Engineer: The target is a Dabb family protein from Chitinophagaceae, possibly just one domain of it: MTHFSRRKFLGTASLATLATTAFGCISTNSRNTLQQPKQKLMHQVYYWLKNPDSEDDKQKLIKGLHELVTVKQIKYSHIGVPQVFKADDPLKNYHISLLMIFDEPSGIDEYHKDDIHQKFVKDCGGLWSKTIKFDALAV

The starting design is an 83-residue minibinder: MSVQEIELNQQGQLVVYFDEEKNNFITLPLKEVINLSEDELKEAIKDAVIRDDEYFESDEEEEEVIQEALEDVREVIEELKNQ

Predicted complex (target, then binder):
Amino acid sequence: MTHFSRRKFLGTASLATLATTAFGCISTNSRNTLQQPKQKLMHQVYYWLKNPDSEDDKQKLIKGLHELVTVKQIKYSHIGVPQVFKADDPLKNYHISLLMIFDEPSGIDEYHKDDIHQKFVKDCGGLWSKTIKFDALAV
Amino acid sequence: MSVQEIELNQQGQLVVYFDEEKNNFITLPLKEVINLSEDELKEAIKDAVIRDDEYFESDEEEEEVIQEALEDVREVIEELKNQ
């Protein structure tokens, strides 16, 4: 018996409406070597635990996050819990929060490839049921 | 886990869902992936799995899901090119 993957294709978007992010050329003529200004990148993650009543699971995630933020590209970090927890408010019912600041957008790509990040996901990824992530450029 | 659904959102991204609750997914901007070779597309999917912290219980499961996603995304891209 052949197993079929269930798939839905729910719509179409025109490629012509997408913003073109042309790669900026670095001039080979050194007289005009202007670089774009660096924009810091803020990376935020909110975690929902599979077992929120397990203090052991919560502490394992917190410990893993403290190890994760040692990745060298992370210039600032914050690991927290909700200031006010409200189980029936989706904006206030996460269990753990993470904030990271990178000096430039390329730093998050290096962070994702870092062995510390990969180890974190392997060791701790089974602890959460859901995450929400925000990435923001400094203005 | 396995591929449950692929959609093209209004931002022009293919969203590949790995669960029915839609808590586990990756995004692939269609403009970036539509003309990739099979090998390049597989690498883009692997990179998205890493970027989005998608958790699998084993390396073997991860590879099976990535290969399934590759096959399904290629089929969706082919369908889009034939519209």

How does it sit?

Analyst: All structures and binding outcomes here are computed, not measured. The binder's first strand runs alongside the target's Lys8 to Leu10, while its third helix meets the target's Arg7 and Phe9. The end of its second helix and the following loop, Ile50 to Tyr55, rest against the target's His112 to Gly126 region and Lys133.

Engineer: What is your verdict on E62K in the binder?

Analyst: Unfavourable; predicted binding goes down. Glu62, in helix 3, has no stable contact, yet with lysine the binder finds no reliable placement. Reversing a charge near the target's Lys122 may be the cause.

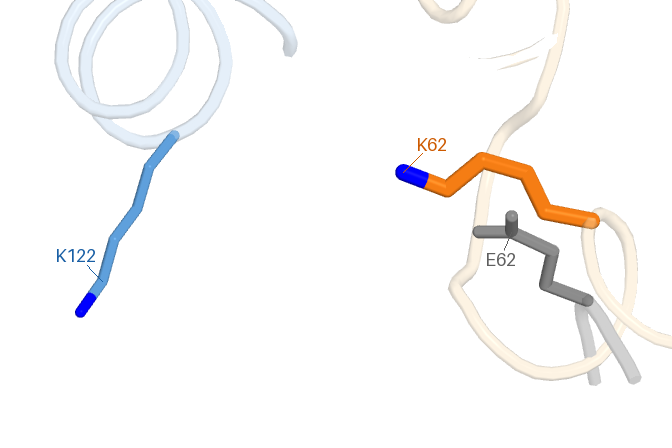
E62K near the target's Lys122, with the old side chain gray, the new one orange and target residues blue. The close-ups each come from a single predicted structure, whose polar contacts are dashed; a bond that most other predictions lack is treated as absent in the text.

Engineer: I'm worried about E5A. Should I be?

Analyst: No, predicted binding barely changes. Glu5, in strand 1, lies against the target's Leu10, whereas alanine only grazes its Lys8. The binder shifts and its Leu8 leaves the target's Ala13, so those contacts appear dispensable.

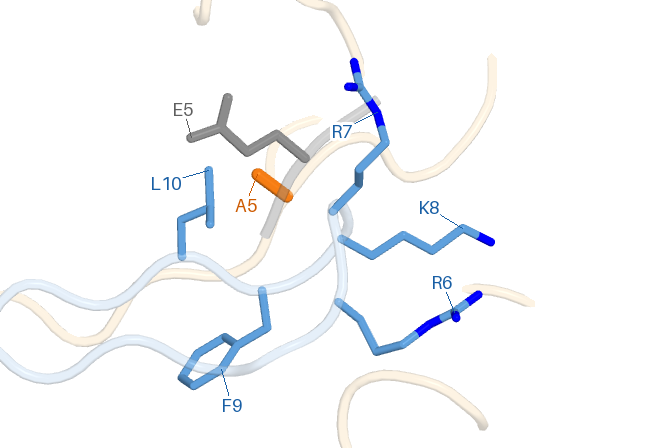
E5A beside the target's Arg6 to Leu10.

Engineer: Give me a call on E5Y/L14R: keep, cut or indifferent?

Analyst: Cut; modelled binding worsens. Glu5 rests on the target's Leu10 and Leu14, in strand 2, brushes its Phe9, but the variant has no dependable pose. Either the bulky ring or the new charge beside hydrophobic residues could be responsible.

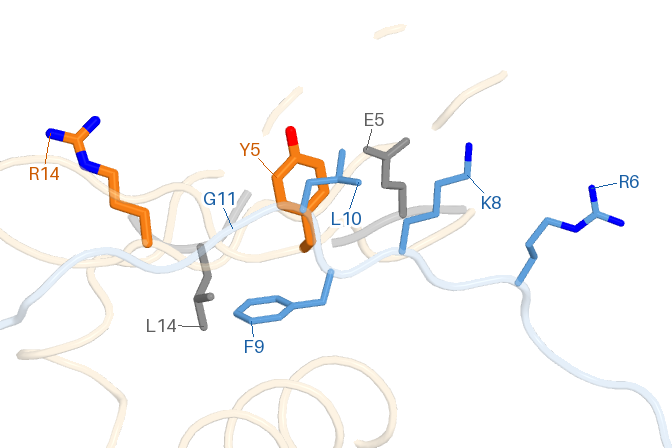
E5Y/L14R laid onto the earlier pose, with the target's Arg6 and Lys8 to Gly11.

Engineer: How would you judge I6D?

Analyst: Unfavourable; binding is expected to drop. Ile6 makes a backbone-to-backbone hydrogen bond with the target's Lys8, and with aspartate no clear pose emerges. Isoleucine favours strands and aspartate does not, so the substitution probably unsettles the backbone that makes this bond.

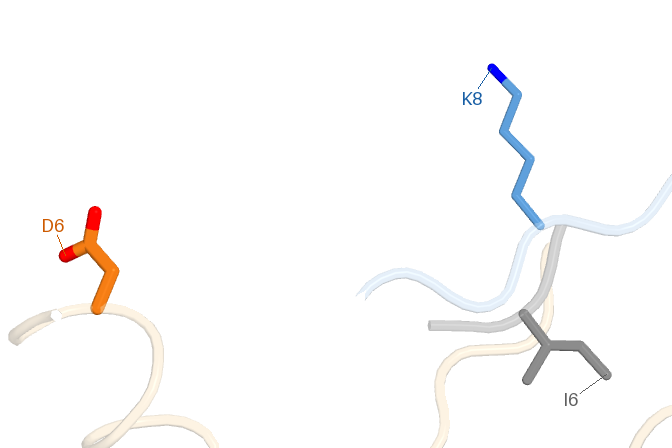
I6D laid onto the earlier pose, beside the target's Lys8.

Engineer: Should E5G/N23Q worry me?

Analyst: Yes, binding is predicted to worsen. The parent sequence has Glu5 against the target's Leu10 and the loop residue Asn23 against its Lys130; the variant cannot be placed with confidence. Glycine may loosen the strand, or the longer glutamine may fit the loop poorly.

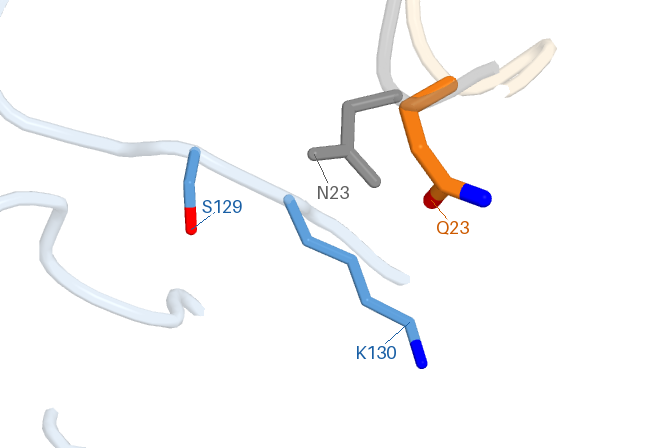
N23Q beside the target's Ser129 and Lys130.

Engineer: Keep or cut N23Y?

Analyst: Cut; predicted binding weakens. Asn23 nestles against the target's Lys130, and tyrosine leaves the pose uncertain. Both larger replacements appear in weaker designs, suggesting a need for a compact residue, though only tyrosine is tested alone.

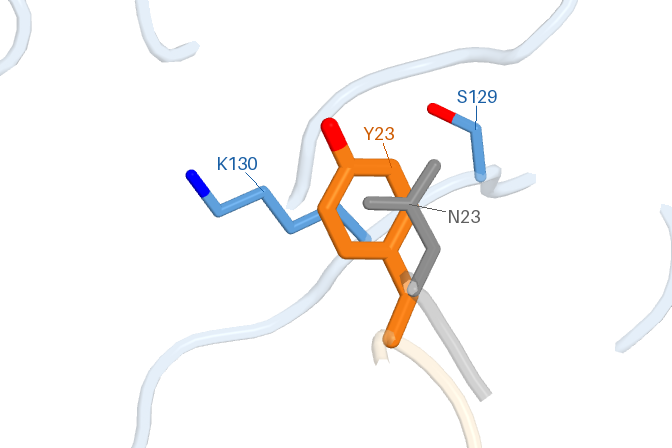
N23Y beside the target's Ser129 and Lys130.

Engineer: What verdict does Y55R get?

Analyst: Unfavourable; computed binding falls. From its loop, Tyr55 covers the target's Val121, Lys122, Gly125 and Gly126, while arginine gives no convincing pose. Glycines leave a helix surface open to a flat ring; a flexible, positive side chain probably fits less well, especially beside a lysine.

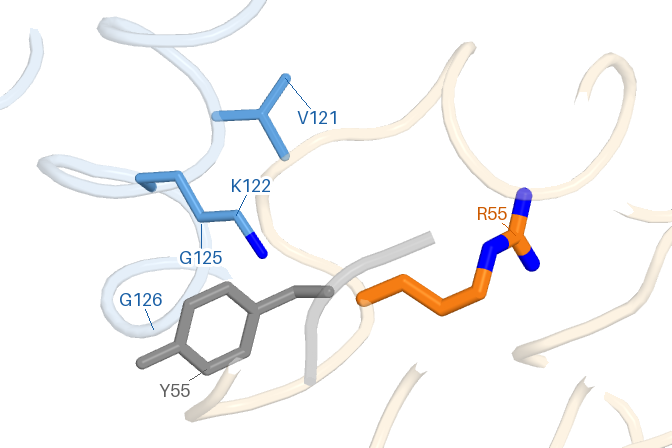
Y55R laid onto the earlier pose, with the target's Val121, Lys122, Gly125 and Gly126.

Engineer: Could D52E wreck binding?

Analyst: No, a large gain is predicted. At the end of helix 2, Asp52 hydrogen-bonds through its backbone to the target's Lys133. Glutamate keeps that bond and adds a salt bridge to the same lysine, plausibly because its extra methylene provides the reach. Although the binder's Asp59 loses its salt bridge to the target's Lys122, this becomes the parent sequence.

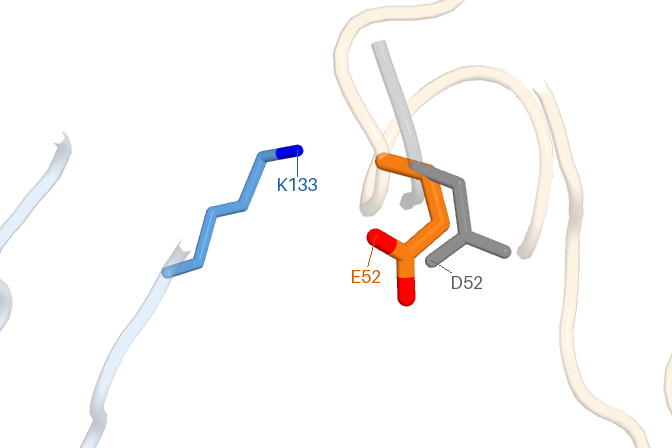
D52E beside the target's Lys133.

Engineer: Your call on Q83L?

Analyst: Indifferent; predicted binding is flat, so it is not retained. The terminal Gln83 skims the target's Ser14, and leucine merely skims its Leu15. As the pose shifts, the binder's Tyr55 gains packing on the target's Val121, but its Asp72 and Glu75 lose salt bridges to the target's Arg7, perhaps an even trade.

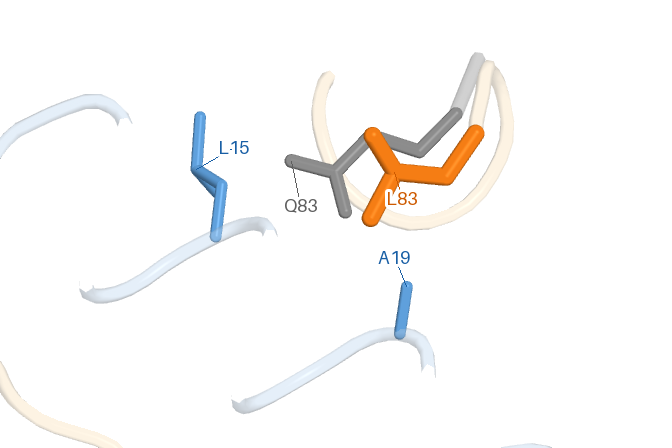
Q83L with the old binder laid onto the new pose, near the target's Leu15 and Ala19.

Engineer: And the verdict on V76E/L80F?

Analyst: Neutral; modelled binding holds level. In helix 3, Val76 and Leu80 both lie against the target's Phe9, with Leu80 also reaching its Leu15. The binder shifts and neither replacement keeps a lasting contact. Why that loss costs so little is unclear.

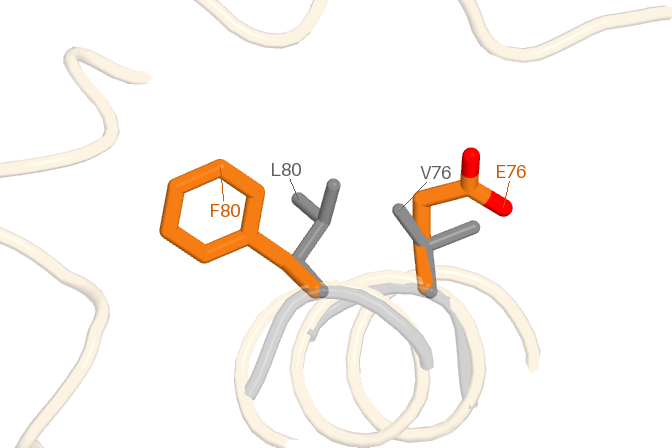
V76E/L80F with the old binder laid onto the new pose and no target residue close enough to draw.

Engineer: I'm uneasy about E7Y/N9V. Should I be?

Analyst: Yes, predicted binding falls sharply. In this parent sequence's first strand, Glu7 leans on the target's Leu10 and Asn9 grazes its Thr12; the variant has no reliable pose. Making this polar strand more hydrophobic may disturb its alignment, but neither substitution can be singled out.

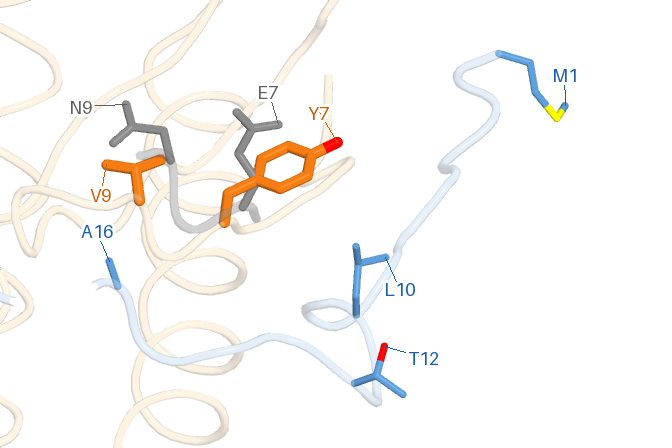
E7Y/N9V with the target's Met1, Leu10, Thr12 and Ala16.

Engineer: Would you keep I50L?

Analyst: Keep; predicted binding improves, giving a new parent sequence. Ile50, in helix 2, sits against the target's His112, whereas leucine sits against its Gln118. The binder's Arg51 regains a backbone hydrogen bond to the target's His112, and its Tyr55 regains packing on the target's Val121. Leucine branches farther from the backbone, which may let the whole segment settle better.

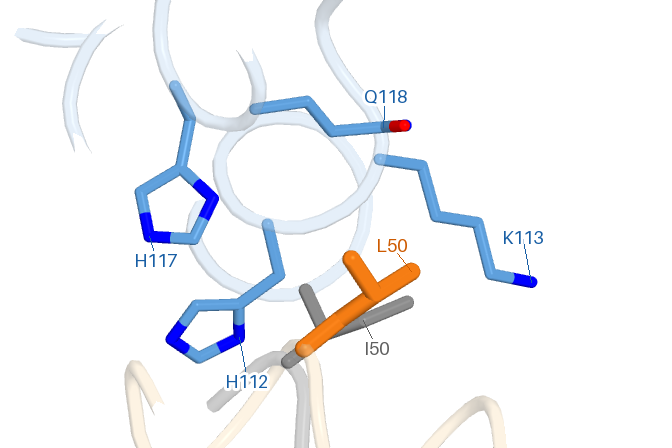
I50L among the target's His112, Lys113, His117 and Gln118.

Engineer: How do you rate P29R/E54V?

Analyst: Favourable; predicted binding rises, and both carry forward. Position 29, in strand 3, holds no steady contact either way, and loop position 54 only brushes the target's Val121 before and after. Elsewhere, the binder's Asn23 gains a hydrogen bond to the backbone of the target's Ser129, and its Asp53 a salt bridge to the target's Lys133, while its Arg51 loses the bond to the target's His112. The benefit looks indirect and cannot be assigned to either substitution.

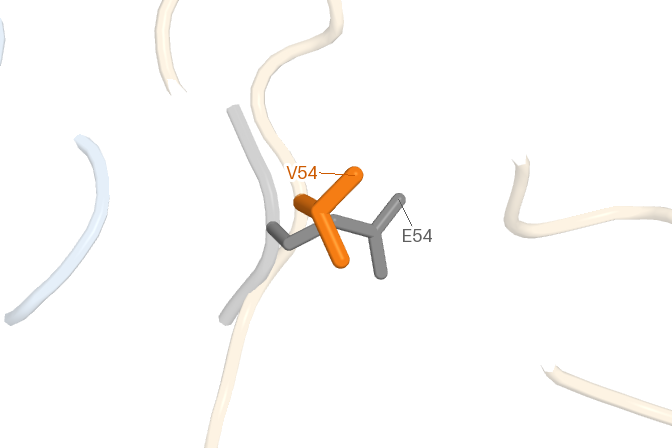
E54V, with no target residue close enough to draw.

Engineer: Is D72E cause for concern?

Analyst: No, it is predicted to leave binding alone, and the parent sequence stays. The pose shifts, but either acid at this helix 3 position only grazes the target's Arg7. Here the extra length brings no salt bridge.

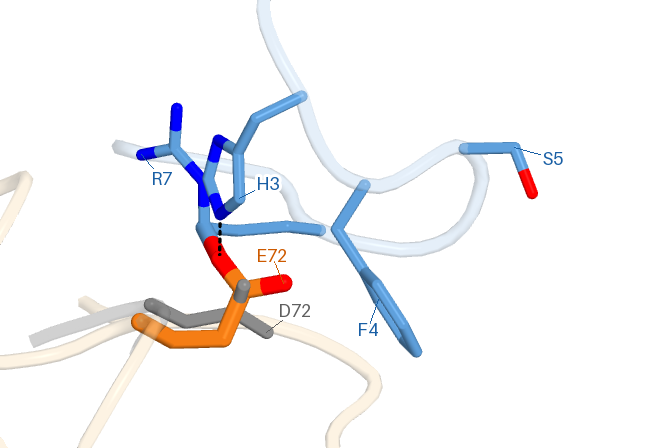
D72E near the target's His3, Phe4, Ser5 and Arg7.

Engineer: Keep, cut or indifferent on L14K/E79D?

Analyst: Cut; modelled binding is much worse, and the binder adopts a different pose. Position 14 has no stable contact with either side chain. Glu79, in helix 3, lightly touches the target's Arg7 and Phe9, while aspartate only brushes its Met1. Such slight contacts hardly explain the drop. Both designs with a positive charge replacing Leu14 fare poorly, hinting at a structural role, but each carries another substitution.

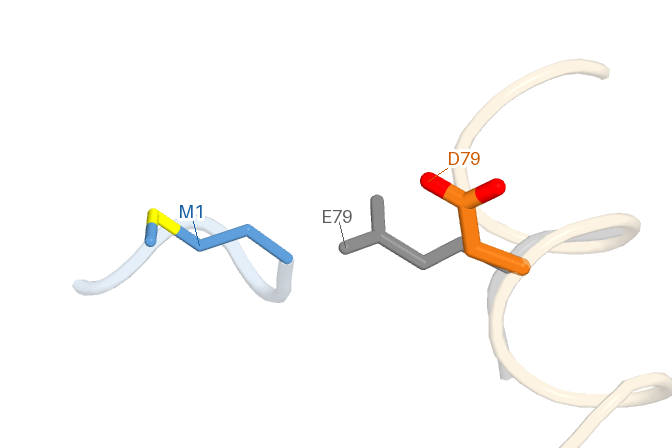
E79D with the old binder laid onto the new pose, near the target's Met1.

Engineer: What is the verdict on Q4K/E40Q?

Analyst: Neutral; expected binding is flat, and neither is retained. Gln4, in strand 1, skims the target's Arg6 to Lys8, and lysine loses that touch as the pose shifts. Position 40, in helix 2, makes no steady contact either way, so little seems to be at stake.

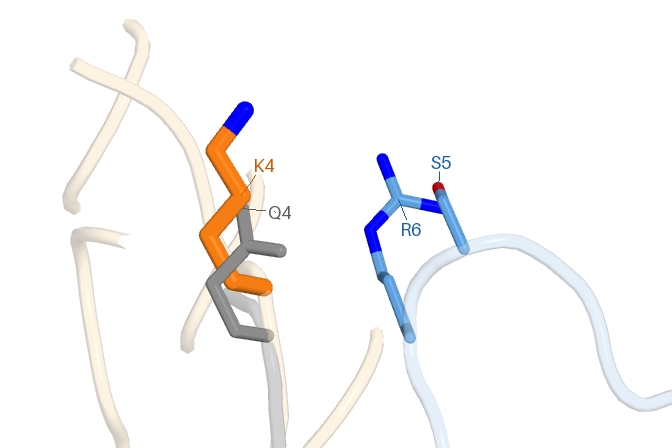
Q4K near the target's Ser5 and Arg6.

Engineer: Should I worry about Q4K/E5A?

Analyst: No, predicted binding stays about level, so the parent sequence stands. In a shifted pose, position 4 trades light contact with the target's Arg6 to Lys8 for light contact with its Thr2 and His3. Alanine gives up Glu5's faint touches on the target's Arg6, Lys8 and Leu10. Again these side chains appear peripheral.

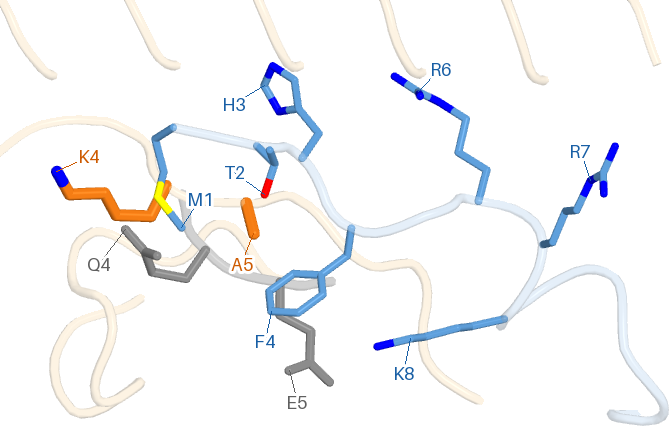
Q4K/E5A with the target's Met1 to Phe4 and Arg6 to Lys8.

Engineer: Your call on D59K/E68Y?

Analyst: Cut; predicted binding worsens. Both lie in helix 3. Asp59 again forms a salt bridge with the target's Lys122 in this parent sequence, and lysine abolishes it. Tyr68 settles against the target's His3, where Glu68 had no steady contact. Charge reversal is a plausible cause, though it is not tested alone.

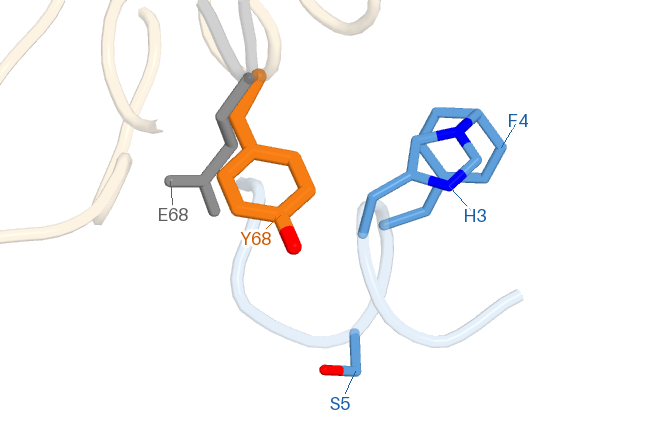
E68Y near the target's His3, Phe4 and Ser5.

Engineer: Which design comes out best?

Analyst: The one carrying P29R/I50L/D52E/E54V, predicted to bind far better than the start, with a confidently modelled interface: MSVQEIELNQQGQLVVYFDEEKNNFITLRLKEVINLSEDELKEAIKDAVLREDVYFESDEEEEEVIQEALEDVREVIEELKNQ

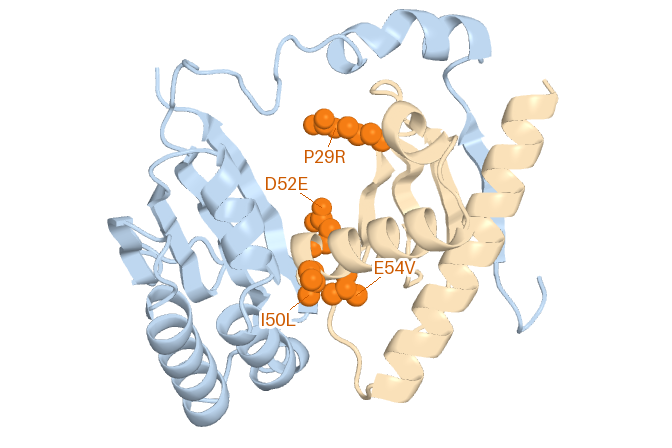
The whole final complex, target pale blue and binder pale orange, with side chains that differ from the start as orange spheres.

Engineer: So what does this target want from a binder?

Analyst: The predictions favour a close fit along binder positions 50 to 55. That means leucine at 50 against the target's Gln118, Arg51 against its His112, and an aromatic ring at 55 over its Val121, Lys122 and neighbouring glycines. They also favour acids facing the target's basic residues. Glutamate at 52 brings the largest predicted gain, although in the final model it keeps only its backbone bond to the target's Lys133. Asp53 supplies that salt bridge and hydrogen-bonds to the target's His117, while Asp59 and Glu75 pair with the target's Lys122 and Arg7.

Elsewhere, the models favour a strand-forming residue at 6 to pair with the target's Lys8, and a compact asparagine at 23 by its Ser129 and Lys130. The binder's Val76 and Leu80 cover the target's Phe9 but appear replaceable. The predictions argue against positive charge at 55 or 62, aspartate at 6 and a bulky ring at 23. On the weaker evidence of paired substitutions, they also discourage positive charge at 14 or 59 and hydrophobic replacements at 7 and 9 together.